Minibinder substitutions against a Fusobacterium HicB-like antitoxin

The binder covers a surface where the target's strands meet one of its helices, a patch of tyrosines and aliphatic side chains with a largely acidic rim. The target is the HicB-like antitoxin of toxin-antitoxin system domain-containing protein from Fusobacterium, and the binder is a helical minibinder of 86 residues. All structures and outcomes here are predictions, and none has been checked by experiment.

Target sequence: MNLTYPAIISHEDDVFYIGFPDIEENIEDCFYVTYGDSFNDAIEMGKEYLILKLEDYENNKKNFPKASSISDLKKKLKNNQEIVYITLNYEYEKSLIKLAYVKKTLTIPSYLDILAKNKNINFSQVLQNALKKELGIEK

Starting binder: SSKEKAEKLLRILKLPRFNSEANPGDVKVNFWFLIKVVGRSEALSEEQKDELLDEIAEAQDSGENPIEQFEKALERVEEVAEELAQ

Folding the sequences together gives this model.
Amino acid sequence: MNLTYPAIISHEDDVFYIGFPDIEENIEDCFYVTYGDSFNDAIEMGKEYLILKLEDYENNKKNFPKASSISDLKKKLKNNQEIVYITLNYEYEKSLIKLAYVKKTLTIPSYLDILAKNKNINFSQVLQNALKKELGIEK
Amino acid sequence: SSKEKAEKLLRILKLPRFNSEANPGDVKVNFWFLIKVVGRSEALSEEQKDELLDEIAEAQDSGENPIEQFEKALERVEEVAEELAQ
């Protein structure tokens, strides 16, 4: 299912900030929730943010917010701002979202290190699979 | 310049999202954003990114006082950015 929400992109000091007027925020300025180094980069960051926030709605059993009309938003635009519609396939793109990989420094017994290296085991992949199992995420 | 890139990083770290103390539920998004800011920074070396991402991950995993842990991670990133901008 495709979802479409308006976003406001603000260009300031060679940064493109993006915000979503229809997504609930507890911060003072909901139009500056993330950024990009270009207009298109801000759109891609905005998609990722939107998926994270919609996941919160889904996890809390809340209906997704209704999208505002462009005509209403145009009345509030500043000179450095643009409206863009962001369309995403929520289920598909949520399944593809890969939060940035984080580096974990761990200590394991030396015998396991030697045996795993002798078998060319991918430590990262083994750890990810084990964590997914412990978390109940086996797909 | 590297100074300009560090000053840009500092401006991004001052966004209202990072200064929100009111809602522990926003901590997930705040950590996500901090991770993205560090990983995308042109001011940080790859070694600095690796170190900061490890520290951010440890803060996420601590399990206690998530707002305090986020603030410590943010302060650490700000310290590095300030050193680069001097």
């Amino acid at each position: 299912m495709n979802l479409t929400y308006p976003a406001i992109i603000s260009h300031e000091d060679d940064v493109f900030y993006i915000g979503f007027p229809d997504i609930e925020e507890n911060i003072e300025d909901c139009f500056y929730v993330t950024y990009g180094d270009s207009f298109n980069d801000a759109i891609e960051m905005g998609k990722e943010y939107l998926i994270l926030k919609l996941e919160d709605y889904e996890n809390n059993k809340k209906n997704f917010p209704k999208a505002s009309s462009i005509s209403d938003l145009k009345k509030k635009l500043k000179n450095n701002q643009e409206i863009v519609y962001i369309t995403l396939n929520y289920e598909y793109e949520k399944s593809l979202i890969k939060l940035a990989y984080v580096k974990k420094t761990l200590t394991i017994p030396s015998y396991l290190d030697i045996l795993a290296k002798n078998k060319n085991i991918n430590f990262s992949q083994v750890l990810q699979n084990a964590l997914k199992k412990e978390l109940g995420i086996e797909k | 310049s590297s100074k300009e890139k560090a000053e840009k990083l500092l401006r991004i770290l001052k966004l209202p999202r990072f200064n929100s103390e009111a809602n522990p539920g926003d901590v997930k998004v705040n950590f996500w954003f901090l991770i993205k800011v560090v990983g995308r920074s042109e001011a940080l070396s790859e070694e600095q990114k690796d170190e900061l991402l490890d520290e951010i991950a440890e803060a996420q995993d601590s399990g206690e006082n998530p707002i305090e842990q986020f603030e410590k991670a943010l302060e650490r990133v700000e310290e590095v950015a300030e050193e680069l901008a001097q």

At the start, binder helix 1 lies along the strands, with I12 against target Y35 and L15 against target Y17. From binder helix 2, F33 meets target T34 and Y35, while V29 and W32 rest on the target helix. Binder K28, K36 and R40 form salt bridges with that helix's acidic residues. Each mutant is made from and compared with the baseline, meaning the best design so far. Substitutions always refer to the binder.

1. I12M/V37K ranks worse than the starting design and is dropped. Binder M12 still lies against target Y35 and adds a backbone hydrogen bond to it, and K37 leans on the same ring, which valine only grazed. However, the binder shifts, parting its K8 from target V15 and its L15 from target Y17. These losses may outweigh the gains, though neither substitution can be singled out.

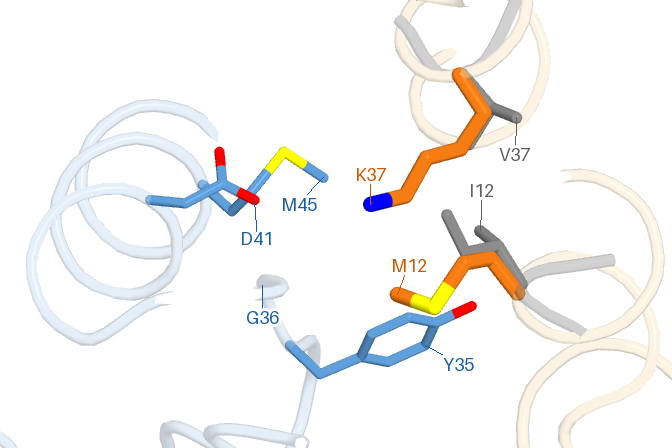
I12M/V37K near target Y35, D41 and M45, with the old binder laid onto the new pose, old side chains in gray, new ones in orange and target residues in blue. These views use one predicted model apiece and draw its polar contacts as dashes; the text goes by what most predictions agree on, which may be fewer bonds.

2. With V29W/W32K/F33N, computed binding goes down sharply, and the baseline stays. Binder W32 had spanned target M45, E48, Y49, L52 and L99, whereas lysine finds no lasting partner. Binder N33 gives up target T34 and Y35, and W29 meets target L52 and I97 instead of Y49 as the binder adopts a different pose. Replacing two central aromatics with polar residues probably dismantles the nonpolar core of the interface.

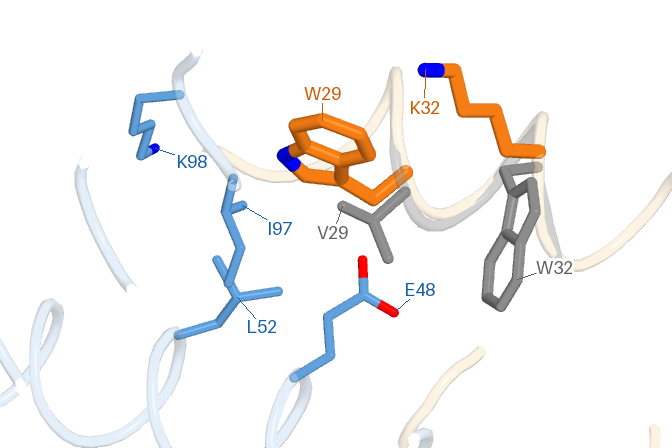
W32K and V29W near target E48, L52, I97 and K98, with the old binder laid onto the new pose.

3. I12A/V29R/F33L comes out far behind in the prediction and is discarded. The binder can no longer be placed reliably, so there are no new contacts to read. Trimming the side chains that cover target Y35 while bringing a charge toward target Y49 plausibly costs too much nonpolar contact, but the share of each substitution is unknown.

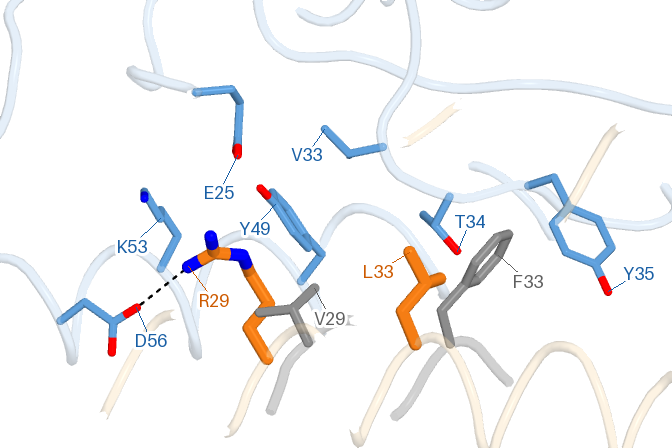
V29R and F33L with target T34, Y35, Y49 and K53.

4. N19V ranks better and becomes the baseline. The asparagine had no stable contact, while valine settles against target V33. The pose shifts, bringing binder L15 onto target Y32 and moving binder D26 away from the like charge of target E25. Binder R17 loses its salt bridge to target E25 and its hydrogen bond to the target V33 backbone. The added nonpolar contact and reduced repulsion appear to more than repay that loss.

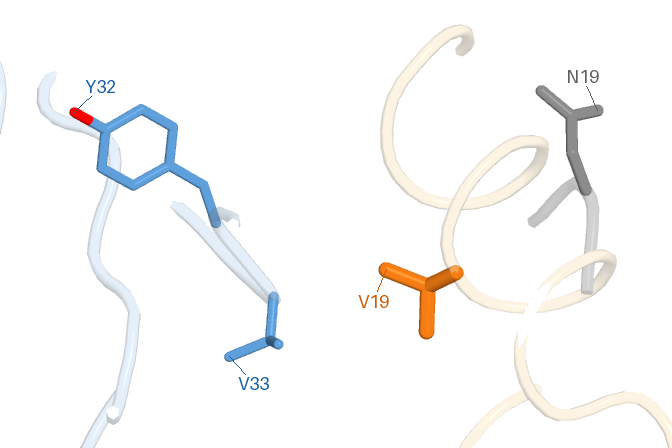
N19V beside target Y32 and V33, with the old binder laid onto the new pose.

5. R40V is computed to be strongly unfavorable and is not kept. Arginine paired with target D41 and laid its long stem along target M45, and with valine no dependable binding pose emerges. A short, neutral side chain offers neither the charge nor the reach, which suggests that R40 anchors this end of binder helix 2.

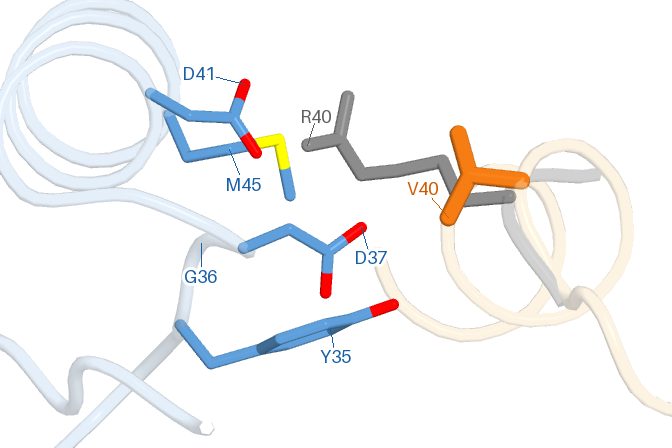
R40V near target D37, D41 and M45, with the mutant laid onto the earlier design's pose.

6. With W32Y, the modelled interaction gets weaker, so tryptophan stays. Tyrosine preserves the hydrogen bond to target E48 and contact with target L52, and reaches target L99 in a shifted pose. It loses target T34, M45 and Y49. The breadth of the indole ring therefore seems to matter beyond its ability to donate a hydrogen bond.

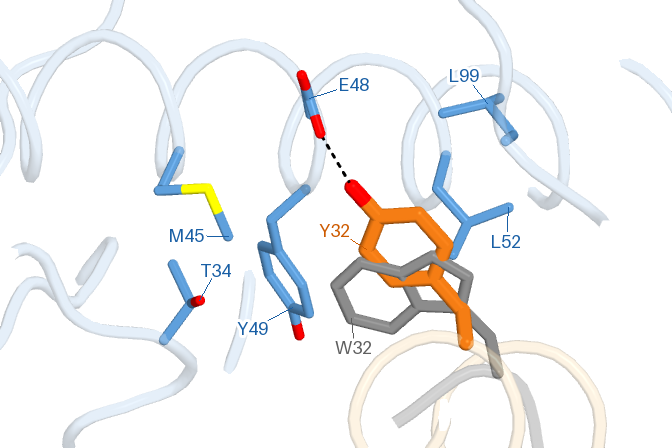
W32Y among target T34, M45, E48, Y49, L52 and L99.

7. S20A/F33L/A57Q comes out ahead in the prediction, and all three substitutions carry forward. Of these positions only 33 touches the target, where leucine retains target T34 and Y35 but lets go of V33. Binder L15 gains target Y35 and binder K28 gains target L52, while binder K8 leaves target V15. The smaller leucine may let its neighbors seat more closely, and alanine may steady helix 1, but the effects are not separated.

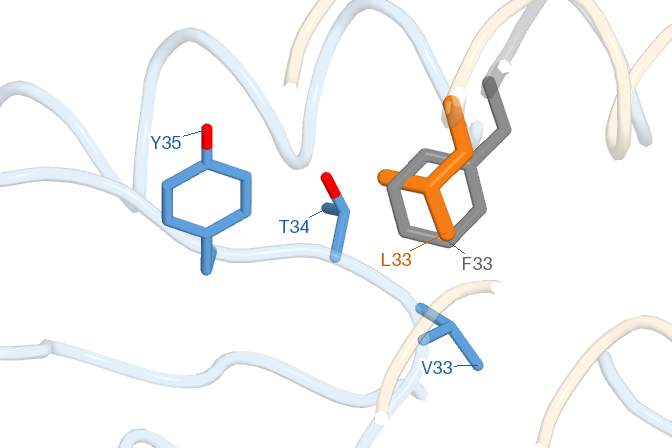
F33L beside target V33, T34 and Y35.

8. N23F ranks far worse and is rejected. Binder N23, in the loop between helices 1 and 2, made hydrogen bonds to target E24 and N26. Phenylalanine's side chain can make neither, and the binder's placement becomes uncertain. A bulky nonpolar ring probably fits this polar edge poorly.

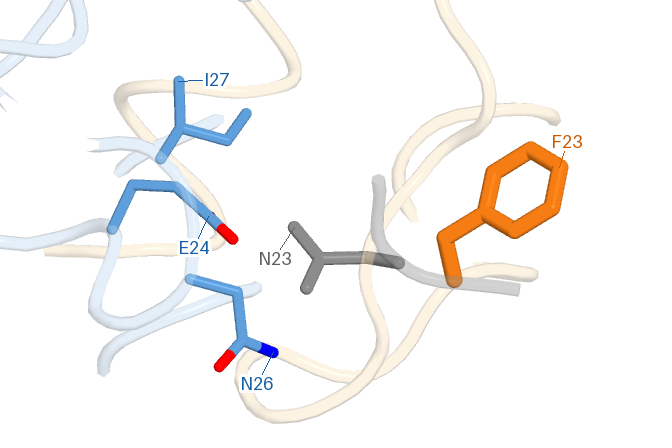
N23F near target E24, N26 and I27, with the mutant laid onto the earlier design's pose.

9. I35R leaves computed binding about level and is not adopted. Although it lies on binder helix 2, position 35 makes no sustained contact with the target as either residue, which likely explains the tolerance. Elsewhere, binder K28 gains a salt bridge to target D56 and binder L15 loses target V33.

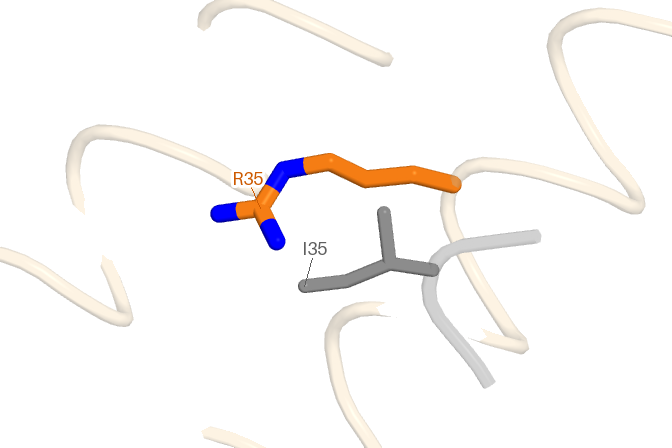
I35R, with no target residue near enough to be drawn.

10. N23D sends computed binding steeply down, and asparagine is retained. Aspartate is nearly the same size, yet the hydrogen bonds to target E24 and N26 vanish. It lacks the amide donor and may be repelled by target E24. The change spreads to helix 1: binder L15 loses target V33, T34 and Y35, and binder R17 gains a hydrogen bond to target Y49 but approaches the like charge of target K53.

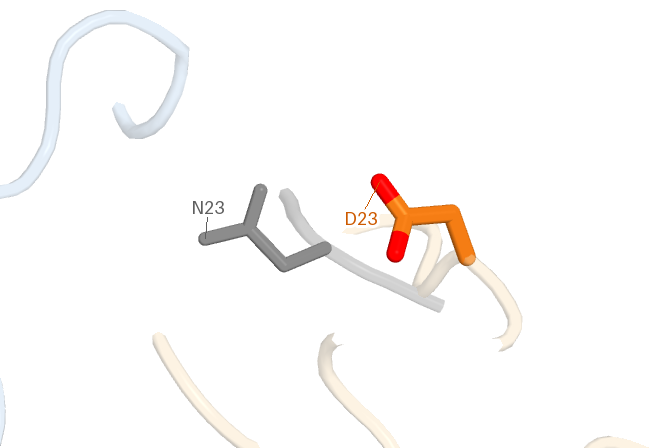
N23D, with the old binder laid onto the new pose and no target residue near enough to be drawn.

11. R11K/L15R falls far behind in the prediction and is set aside. Both new side chains make salt bridges, K11 to target D13 and R15 to target E12. Arginine still touches target Y17 and Y32 but abandons V33, T34 and Y35, which leucine covered. Binder V19 also loses target V33, and binder F18 and A22 lose target I27. Charge pairs at the rim apparently cannot replace nonpolar cover over the strands.

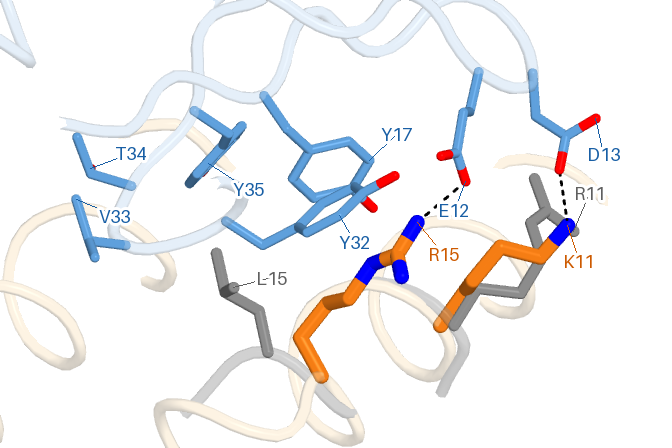
L15R and R11K with target E12, D13, Y17, Y32 and Y35.

12. L15M/E47D is computed to be unfavorable, leaving the baseline unchanged. Methionine keeps most of leucine's partners but misses target V33, and binder position 47, on helix 3, stays out of contact. Binder V19 and L33 lose target V33 and Y35 respectively, although binder D54 reaches target K103. Branched leucine may organize this cluster better than flexible methionine, but an effect of E47D cannot be excluded.

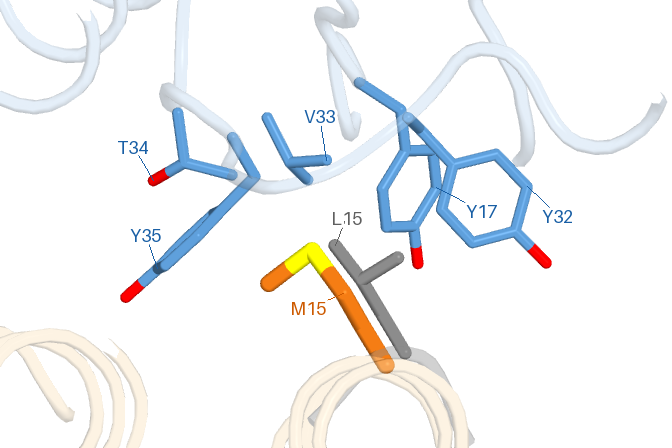
L15M with target Y17, Y32, V33, T34 and Y35.

13. With P16A/F18E, computed binding goes up, and both substitutions join the baseline. Binder position 18 trades contact with target I27 for C30, while position 16 remains off the interface. Binder K8 gains target V15 and a hydrogen bond to the target D14 backbone, and binder R11 rests against target D13. Binder L15 loses target V33, and binder N23 loses its hydrogen bond to target N26. Removing a proline may let helix 1 lie more favorably, but the credit belongs to the pair.

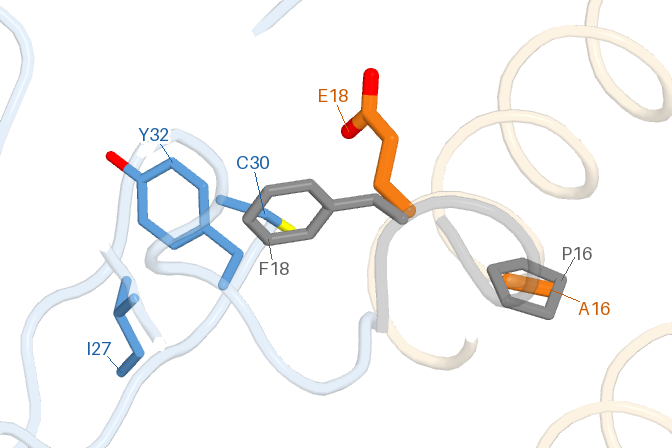
F18E and P16A near target I27, C30 and Y32.

14. The modelled interaction gets much weaker with L15R/V19L/D54E, which is dropped. Binder R15 again pairs with target E12 at the expense of T34 and Y35. Binder L19 keeps target V33 and adds Y32, while E54 only brushes target K103, with which aspartate had a salt bridge. The resemblance to mutant 11 points toward L15R, although it is never tested alone.

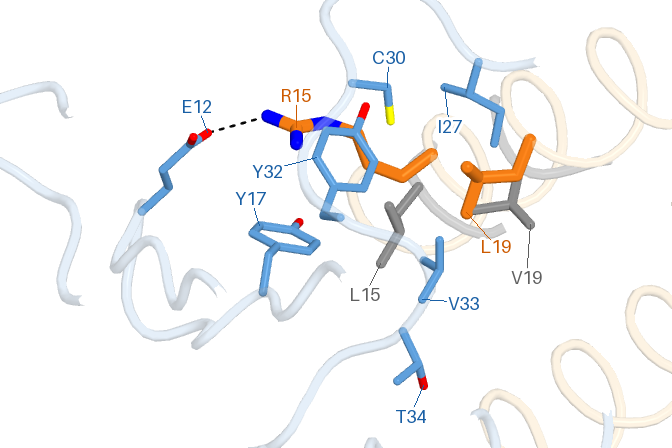
L15R and V19L with target E12, Y17, Y32, V33 and T34.

15. W32Q ranks worse and is not carried forward. Glutamine touches only target L52, giving up target T34, M45 and Y49 and the hydrogen bond to E48. Binder R40 also loses a salt bridge to target D37. As with tyrosine, a smaller side chain seems unable to fill the space between the target's helix and strand.

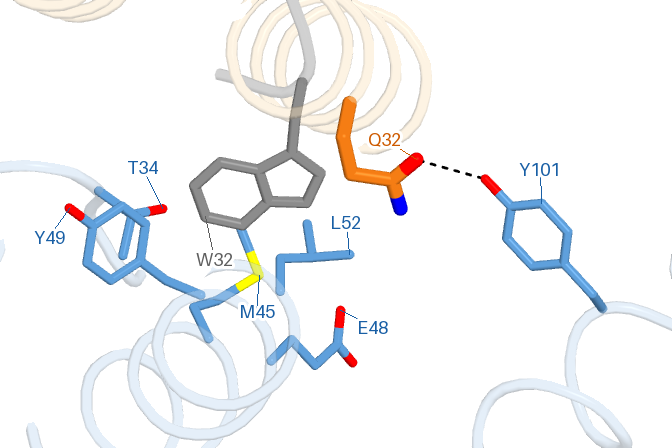
W32Q among target T34, M45, E48, Y49 and L52.

16. I12R/L33F is computed to be highly unfavorable, and the baseline holds. Binder R12 keeps target Y35 and forms salt bridges with target D14 and D37, but loses target V15. Binder K8 and R11 lose their hydrogen bonds to the target backbone. The restored F33 keeps target T34 and Y35 and adds M45. Arginine may displace its neighbors from the target's acidic loop, though undoing F33L could also contribute.

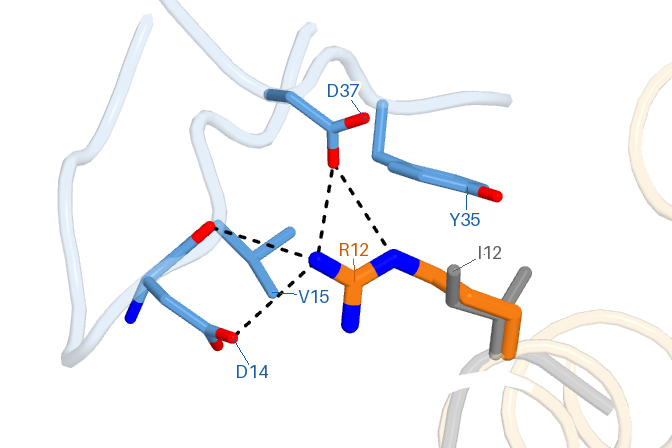
I12R near target D14, V15, Y35 and D37, with the old binder laid onto the new pose.

17. I12A/E18L/D26G ranks far worse and is discarded. Alanine reaches target Y35 but not V15, leucine loses the contact with target C30, and glycine removes the salt bridge to target K53, along with a possible repulsion from target D56. Binder K8 and R11 again lose their hydrogen bonds to the target backbone. Several losses probably add up, and the parallel with mutant 16 hints that I12 helps position helix 1.

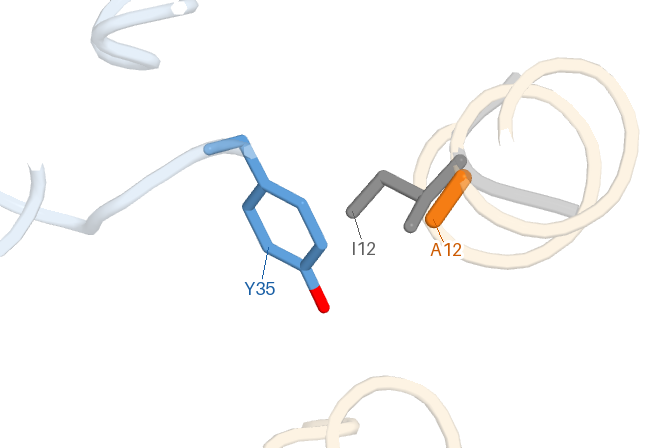
I12A beside target Y35, with the old binder laid onto the new pose.

The best design overall is mutant 13, which carries P16A/F18E/N19V/S20A/F33L/A57Q. It ranks far better than the start, and its interface is predicted with confidence.

Final binder: SSKEKAEKLLRILKLAREVAEANPGDVKVNFWLLIKVVGRSEALSEEQKDELLDEIQEAQDSGENPIEQFEKALERVEEVAEELAQ

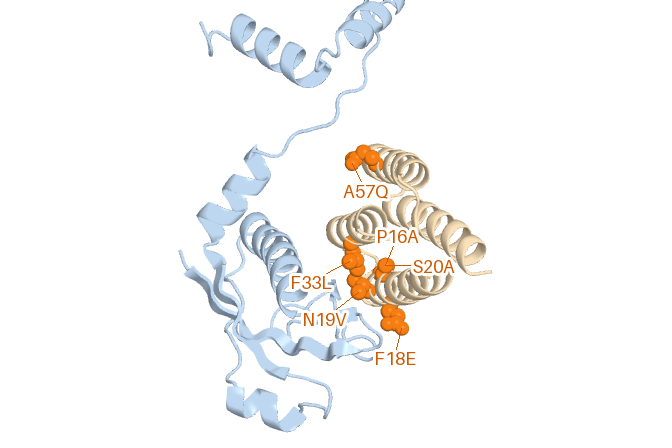
The whole final complex, with the target in pale blue, the binder in pale orange and side chains that differ from the start as orange spheres.

On the target's strands, the predictions favor branched nonpolar side chains: binder I12, L15, V19 and L33, covering target V15, Y17 and Y32 through Y35. Of the retained substitutions, only N19V is shown to help on its own. Against the target helix, they favor tryptophan at binder position 32 over tyrosine or glutamine, with nonpolar V29 beside it. Long, positive side chains at binder positions 28, 36 and 40 match the acidic rim, with the most direct evidence for R40. Asparagine is preferred to phenylalanine or aspartate at binder position 23, although the final contacts do not explain why. Alanine at 16 and glutamate at 18 are favored as a pair.

The predictions disfavor shrinking binder W32 or R40, and every mutant with arginine at position 12 or 15, or alanine at 12, falls far behind, always alongside other substitutions. On this surface, new salt bridges are not expected to make up for lost nonpolar contact over the strands.